Side-chain changes in an antibody Fv against acylphosphatase

The target is an acylphosphatase from Alphaproteobacteria.

Target sequence: MKSVHVIISGRVQGVWFRAWTQKKAMALGLTGWVKNRPDGKVEALFSGPTDQVETMLKNCQKGPPLARVDSIEQSPADAPESSEFSLLRPD

Starting Fv, with the heavy chain (HC) and light chain (LC) each numbered sequentially: VH: QVELVQSGAEVKKPGESLKISCKGSGYTFTDYFIGWVRQAPGKGLEWMGEIFPETGFIEYSPSFQGQVTISADKSISTAYLQWSSLKASDTAMYYCARSSLESGGYDYWGQGTLVTVSS VL: DIALTQPASVSGSPGQSITISCTGTSSDGGTIIVVSWYQQHPGKAPKLMIYEASKRPSGVSNRFSGSKSGNTASLTISGLQAEDEADYYCSSTTDDSEVTVFGGGTKLTVL

Modelled complex:
């Protein structure tokens, strides 16, 4: 089991990144969340089996087709309390 | 063949409720957004919002937030647009259209539902 | 909150090329990102002509081309034909939301 917090930079808002992330993470059986940041980046938490978390991180290097991902910053995180993968609003 | 079929034309009075539908066929319904676009008589297109049926994600135009409800029933491949209390100014043609995460453009459109609200 | 400005009308003769502009304006500095163009004949639903600013869907003539530079997108129609006479709308999201906006529309007349 692995839990990773990520900050994704580039042209990543206005391109349906959050909807794409939720779809992909749910298909991999991951828990966590994704949200847009006020600074234009996307922030997410991925939690689940290590190989599925690593697959999700590889997927995020490309992102949805309309995005341009410039960098991903990763850090270790605690597992989320929820068993869902939530799309969060900024507030 | 991809097809979006909308419910028939409606003639309503102010204050009445209404729910119109958009049924998709010939494709995997849950892989695409369904957007709603209004066109008042003789006017341009106005984006109202869209739903991603697989996840339930909804984005509304600020102009329509709180004015309408967008929903979907993925078990019957159908999206909905709903008013709790119609106004005369809601008189318009209403289109549904689909788009993918891959293109962002609305590549297939329903035939439109004409809603007329008058006393 | 971005507005998309199009000319109200454009005209051209058969065989000519014309260009329709779509310019984003915003009080908060937002820029256009995912741009599409639609053709609408009277009494018909809109038809997608260009997506991602410059790509054509299958079945759309290569007489239609699109481009984007900065906050202005352009639709170019070459070899004008009578059936090109229609209303044309651009649409876009911005760099900070998935909210979509349509331009006011441009009536193309083929003389």
């Amino acid at each position: 089991m692995k839990s990773v917090h990520v900050i994704i930079s580039g042209r990543v808002q206005g391109v349906w990144f959050r909807a794409w992330t939720q779809k992909k993470a749910m298909a991999l059986g991951l828990t966590g969340w994704v949200k847009n940041r006020p600074d234009g980046k996307v922030e997410a938490l991925f939690s689940g089996p290590t190989d599925q978390v690593e697959t999700m991180l590889k997927n995020c290097q490309k992102g949805p087709p309309l995005a341009r991902v410039d960098s991903i910053e990763q850090s270790p995180a605690d597992a989320p309390e929820s068993s869902e993968f939530s799309l969060l609003r900024p507030d | 063949q991809v097809e979006l079929v909308q419910s028939g034309a409606e003639v309503k009075k102010p204050g009445e409720s209404l729910k119109i539908s958009c049924k998709g066929s010939g494709y995997t319904f849950t892989d695409y957004f369904i957007g709603w676009v209004r066109q008042a008589p003789g006017k341009g297109l106005e984006w109202m919002g869209e739903i991603f049926p697989e996840t339930g994600f909804i984005e509304y135009s600020p102009s329509f937030q709180g004015q309408v409800t967008i929903s979907a029933d993925k078990s019957i491949s159908t999206a909905y647009l709903q008013w709790s209390s119609l106004k005369a100014s809601d008189t318009a043609m209403y289109y549904c259209a689909r788009s993918s995460l891959e293109s962002g453009g609305y590549d297939y459109w329903g035939q439109g539902t004409l809603v007329t609200v008058s006393s | 909150d971005i507005a998309l400005t199009q000319p109200a009308s454009v005209s051209g003769s058969p065989g000519q090329s014309i260009t329709i502009s779509c310019t984003g304006t915003s009080s908060d500095g937002g820029t256009i990102i995912v741009v599409s163009w639609y053709q609408q004949h009277p009494g018909k639903a809109p038809k997608l002509m260009i997506y991602e600013a410059s790509k054509r869907p299958s079945g759309v003539s290569n007489r239609f081309s699109g481009s984007k530079s900065g906050n202005t997108a352009s639709l170019t129609i070459s070899g004008l034909q009578a059936e090109d006479e229609a209303d044309y709308y651009c649409s876009s999201t911005t760099d900070d939301s998935e909210v979509t906006v349509f331009g006011g529309g441009t009536k193309l007349t083929v003389l």

All structures and effects on binding described here are computed predictions, not measurements.

Q: LC E98, in CDR-L3, hydrogen-bonds to the backbone of target G14, V15 and W16, rests against G14 and W16, and forms a salt bridge with R18. What does LC E98D do?

A: Predicted binding is improved, and this variant becomes the incumbent. Aspartate keeps the polar contacts and gives up packing against target G14, which LC T93 takes over, while HC F57 gains contact with target R18. The shorter acid may let the surfaces settle closer.

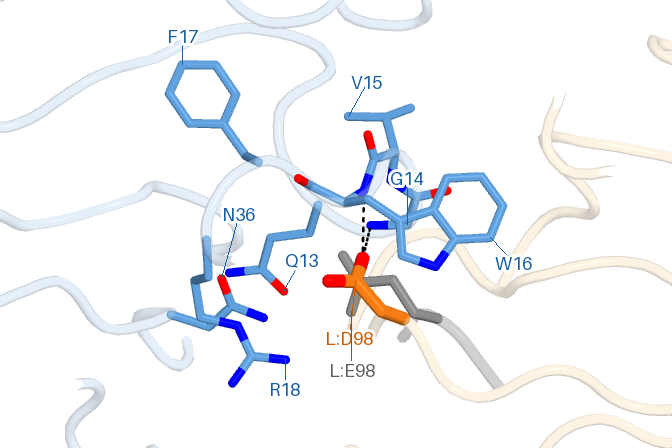
LC E98D near target G14, V15, W16 and R18, with the old side chain gray, the new one orange and target residues blue. In every panel, a dashed line is a polar contact in that particular model; only those that persist from model to model count as bonds in the text.

Q: HC F57, in CDR-H2, lies against target R18, A19 and L87, while HC S103, in CDR-H3, grazes target L66. What follows from HC F57P with HC S103R?

A: Predicted affinity decreases sharply. Proline reaches only target L87, and arginine still just brushes target L66. Losing the ring may matter, but this trial cannot separate the changes.

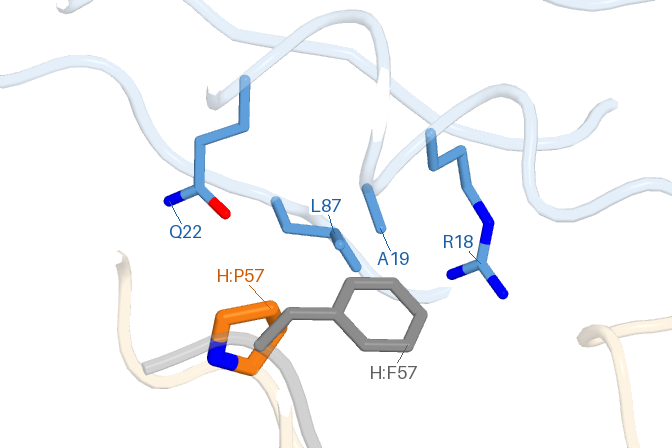
HC F57P with target R18, A19, Q22 and L87.

Q: HC E59, in CDR-H2, forms a salt bridge with target R18. How does HC E59Y fare?

A: It is predicted to be strongly deleterious. The complex cannot be modelled reliably, so the new contacts are unknown. Tyrosine may be too bulky for the space beside target R18.

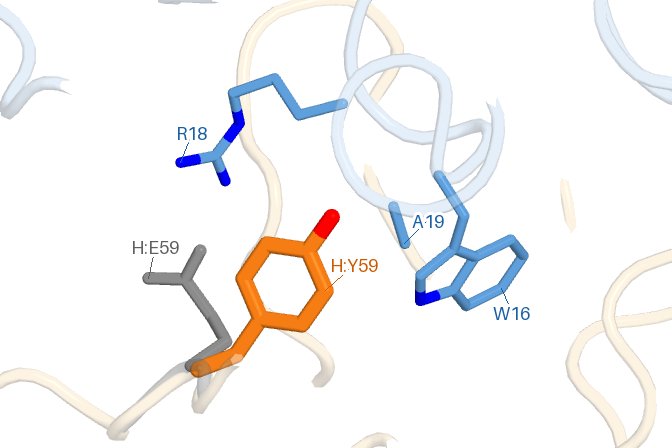
HC E59Y laid onto the earlier pose, with target W16, R18 and A19.

Q: LC D96, in CDR-L3, makes only glancing contact with target Q13. What if LC D96L is combined with HC E59N, another replacement for the acid paired with target R18?

A: The pair is predicted to be beneficial, and both changes join the incumbent. Asparagine stays in faint contact with target R18, and leucine skims target Q13, P38, D39 and G40. LC I33 gains packing against target G14, while LC D98 loses its hold on target W16. Neither change can be credited alone, but the HC E59 salt bridge appears dispensable here.

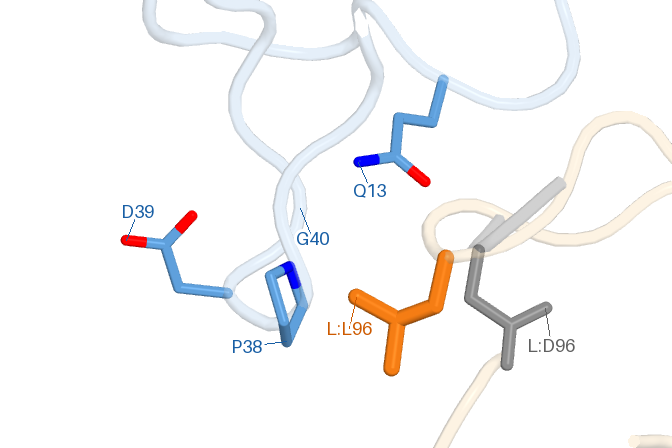
LC D96L with target Q13, P38, D39 and G40.

Q: The ring of HC F57 still covers target R18, A19 and L87. What is the effect of HC F57Q?

A: Predicted binding is greatly reduced. Glutamine meets target A19 and L87 and adds a hydrogen bond to the A19 backbone, but loses the packing against R18. That bond probably cannot repay the loss of a broad, rigid, nonpolar face.

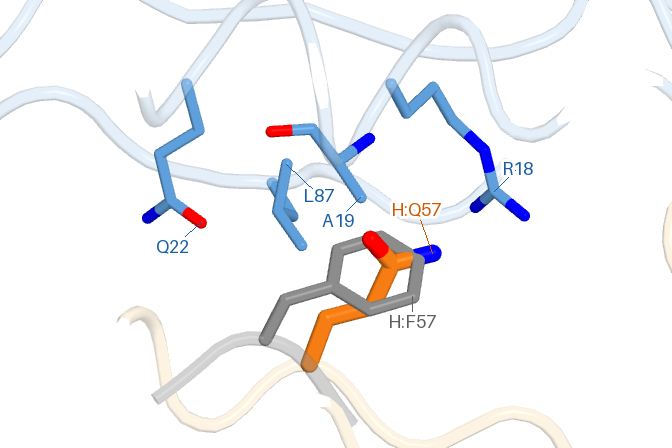
HC F57Q with target R18, A19, Q22 and L87.

Q: HC E102, in CDR-H3, leans on target P65, and LC I33, in CDR-L1, on target R11 and G14. What comes of HC E102I with LC I33V?

A: Together they are predicted to weaken binding severely. No trustworthy arrangement of the complex emerges, so contacts cannot explain the result or show which change is responsible.

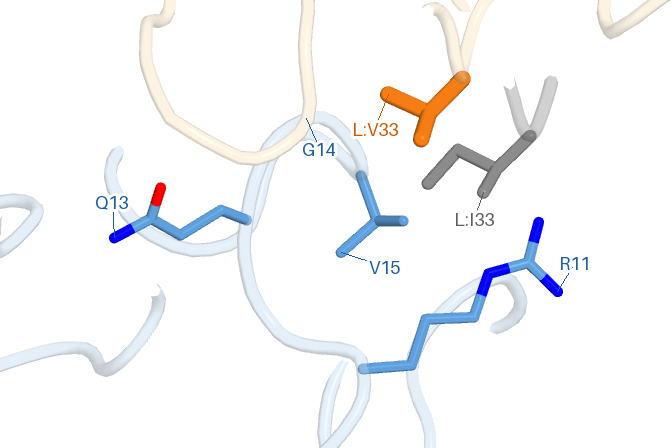
LC I33V with target R11, Q13, G14 and V15.

Q: LC V34, in CDR-L1, sits against target W16 and L66. LC V34T exchanges a methyl group for a hydroxyl. How does the design respond?

A: There is a large decrease in predicted affinity. Threonine keeps target W16 but loses L66. Since the shape is so similar, the likely cost is placing a polar group in a hydrophobic patch.

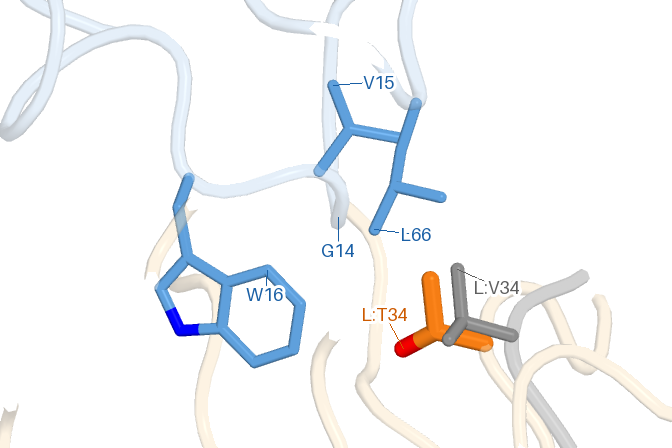
LC V34T with target G14, V15, W16 and L66.

Q: LC E52, in CDR-L2, rests on target L66, which HC S103 only brushes. What about HC S103F with LC E52A?

A: This pair is predicted to be highly deleterious, and the Fv has no dependable placement. Added bulk on one side of target L66, lost packing on the other, or both could be responsible.

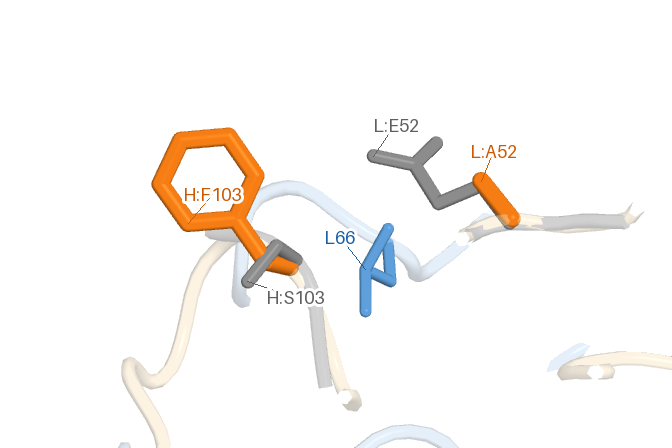
LC E52A and HC S103F laid onto the earlier pose, with target L66.

Q: LC D98 now hydrogen-bonds to target N36 and the backbone of G14 and V15, and pairs its charge with target R18. What does LC D98Y do?

A: Predicted affinity decreases steeply. The Fv adopts a different pose, with tyrosine against target Q22 and K23. A small carboxylate seems to anchor the original pose in a way that a large neutral ring cannot.

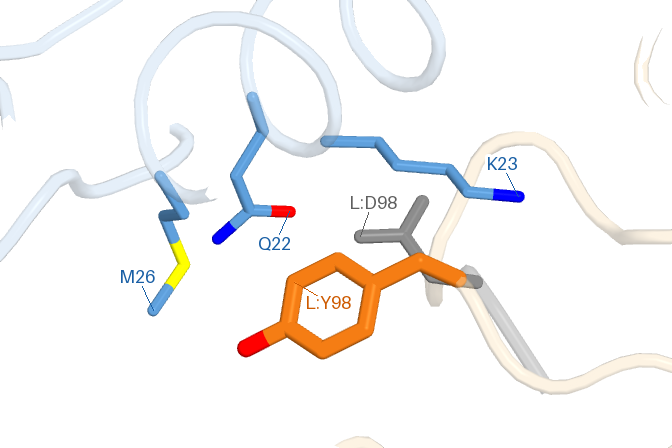
LC D98Y with target Q22, K23 and M26, the old binder laid onto the new pose.

Q: HC D31, in CDR-H1, has only marginal contact with target K23 in the incumbent. How does HC D31Y turn out?

A: Predicted binding is much reduced, and the model of the complex is uncertain. So slight an original contact does not explain the drop, although an acid near a lysine may contribute attraction at a distance.

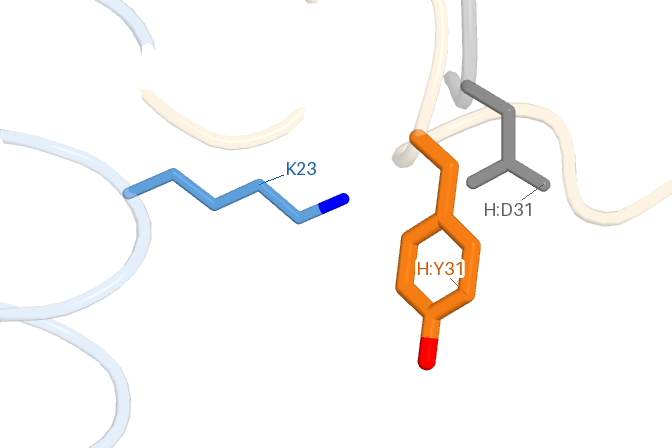
HC D31Y with target K23.

Q: HC L101, in CDR-H3, nestles against target W16 and W20. What happens with HC L101F?

A: Predicted affinity increases greatly, making this the new incumbent. Phenylalanine keeps both target tryptophans and also reaches target A19 and P65. The larger, flat ring probably fills this hydrophobic hollow more completely and suits its aromatic walls.

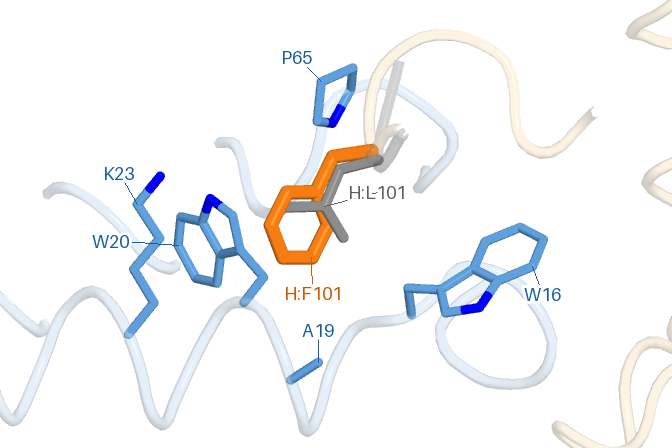
HC L101F with target W16, A19, W20, K23 and P65.

Q: HC G104, in CDR-H3, lies at the fringe of target W16 and L66, the residues that LC V34 sits against. What is the result of HC G104E with LC V34T?

A: The combination is predicted to weaken binding drastically, with no reliable pose to inspect. LC V34T is already costly alone, so any further harm from a charge beside this nonpolar patch remains conjecture.

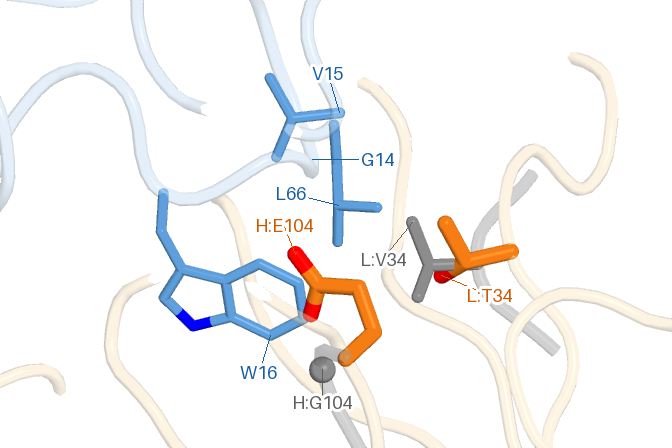
LC V34T and HC G104E laid onto the earlier pose, with target W16 and L66.

Q: LC I33 contacts target R11 and G14, and LC L96 skims target Q13, P38, D39 and G40. How do LC I33G and LC L96N fare together?

A: Predicted binding is reduced. Glycine makes no consistent contact, and asparagine only grazes target Q13 and N36. LC D98 trades its hydrogen bond to target N36 for one to the V15 backbone and packing against W16. Lost nonpolar surface is a plausible cause, at either position.

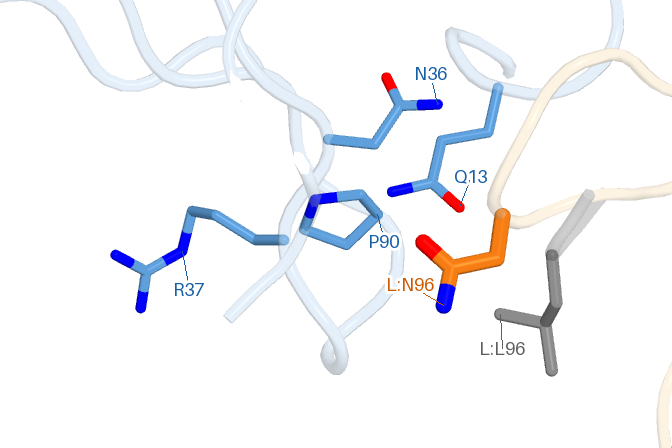
LC L96N with target Q13, N36, R37 and P90, the old binder laid onto the new pose.

Q: HC S103 remains at the edge of target L66. What does HC S103R do by itself?

A: It is predicted to be strongly deleterious. Arginine gets no better purchase on target L66, and although LC S97 gains a backbone hydrogen bond to target R18, HC F101 loses target P65. The long, charged side chain may disturb how CDR-H3 sits. The earlier result with HC F57P therefore cannot be blamed on proline alone.

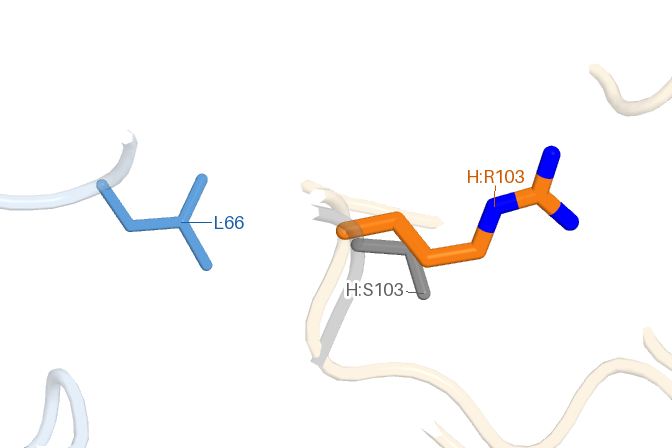
HC S103R with target L66.

Q: HC F57W puts a larger aromatic where phenylalanine meets target R18, A19 and L87. Which way does this trial go?

A: Predicted affinity decreases. Tryptophan keeps target A19 and L87 but exchanges R18 for W16, while LC S97 gains a backbone hydrogen bond to target R18. Glutamine and proline also lose the packing against target R18, which suggests that phenylalanine's particular fit matters.

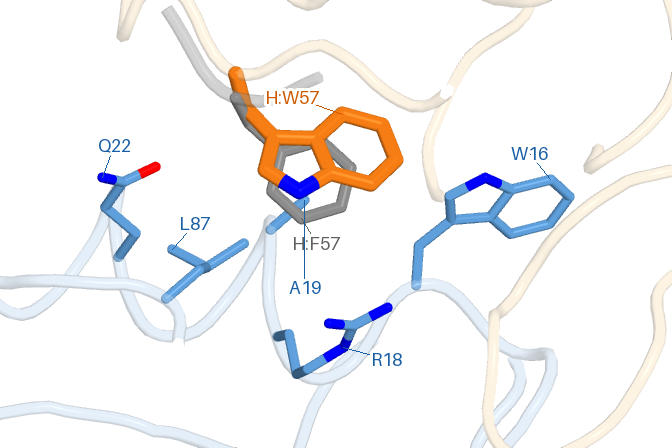
HC F57W with target W16, R18, A19 and L87.

Q: HC F52, in CDR-H2, lies along target K23, and LC I33 against target R11 and G14. What follows from HC F52R with LC I33R?

A: Predicted binding is sharply reduced, and no credible pose is found. Each change puts a positive charge near a basic target residue, so repulsion is plausible, though the share of each is unknown.

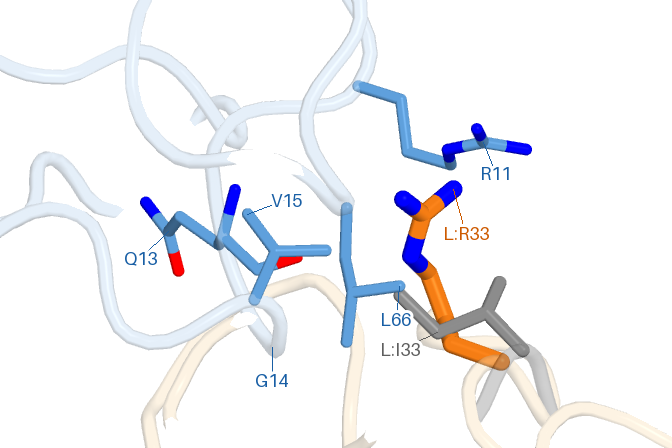
LC I33R laid onto the earlier pose, with target R11, Q13 and G14.

Q: HC T55, in CDR-H2, hydrogen-bonds to target Q22 and fits against Q22, K23 and M26 on the target helix. What does HC T55Y bring?

A: The change is predicted to weaken binding greatly. Tyrosine keeps the packing but not the hydrogen bond. HC E54 loses its salt bridge and packing with target K23, and HC F101 exchanges target P65 for K23. The bulky ring may shift the Fv along the helix.

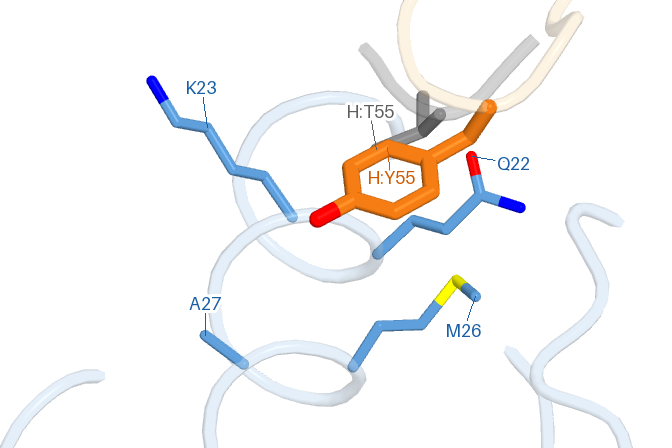
HC T55Y with target Q22, K23, M26 and A27.

Q: LC D95, in CDR-L3, lightly brushes target Q13 and G40. What is the effect of LC D95G?

A: It is predicted to be about neutral, and the incumbent stays. Glycine makes a backbone hydrogen bond to target N36, and LC L96 gains contact with target R37. The acid may contribute little, or the new contacts may offset its loss.

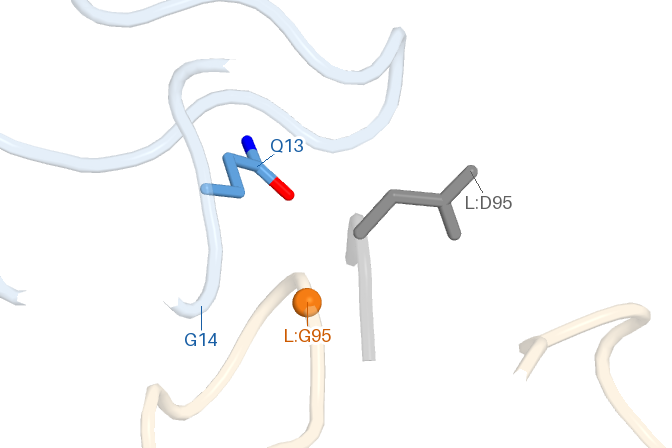
LC D95G with target Q13 and G14, the old binder laid onto the new pose.

The best design overall carries HC E59N, HC L101F, LC D96L and LC E98D. Its predicted binding is greatly improved over the start, and its interface is modelled with confidence.

Final sequence: VH: QVELVQSGAEVKKPGESLKISCKGSGYTFTDYFIGWVRQAPGKGLEWMGEIFPETGFINYSPSFQGQVTISADKSISTAYLQWSSLKASDTAMYYCARSSFESGGYDYWGQGTLVTVSS VL: DIALTQPASVSGSPGQSITISCTGTSSDGGTIIVVSWYQQHPGKAPKLMIYEASKRPSGVSNRFSGSKSGNTASLTISGLQAEDEADYYCSSTTDLSDVTVFGGGTKLTVL

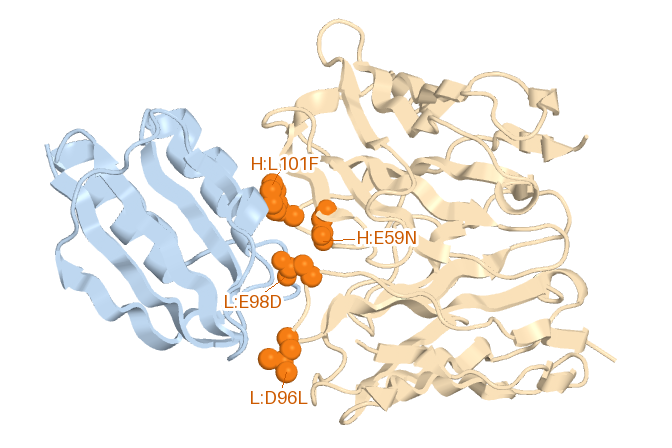
The final complex, with the target pale blue, the binder pale orange and side chains that differ from the start as orange spheres.

The predictions favor a binder that covers target W16, A19, W20, P65 and L66 with well-fitted, largely nonpolar surface. Phenylalanine is preferred to leucine at HC 101 and valine to threonine at LC 34, while HC F33 adds packing and HC E50 hydrogen-bonds to target W16. At HC 57, phenylalanine suits target R18, A19 and L87 better than glutamine or tryptophan does.

Around this core they favor compact polar side chains: aspartate at LC 98 for the target G14 backbone, R18 and N36, and threonine at HC 55 for target Q22, with HC F52 and HC E54 flanking target K23. Asparagine at HC 59 and leucine at LC 96 are supported only as a pair, and LC 95 tolerates losing its side chain.

They disfavor tyrosine at HC 31, HC 55, HC 59 and LC 98, and arginine at HC 103. Less certainly, since the evidence comes from paired changes, they argue against positive charges facing target R11 and K23. Even a position with little target contact may be a poor place for a large side chain.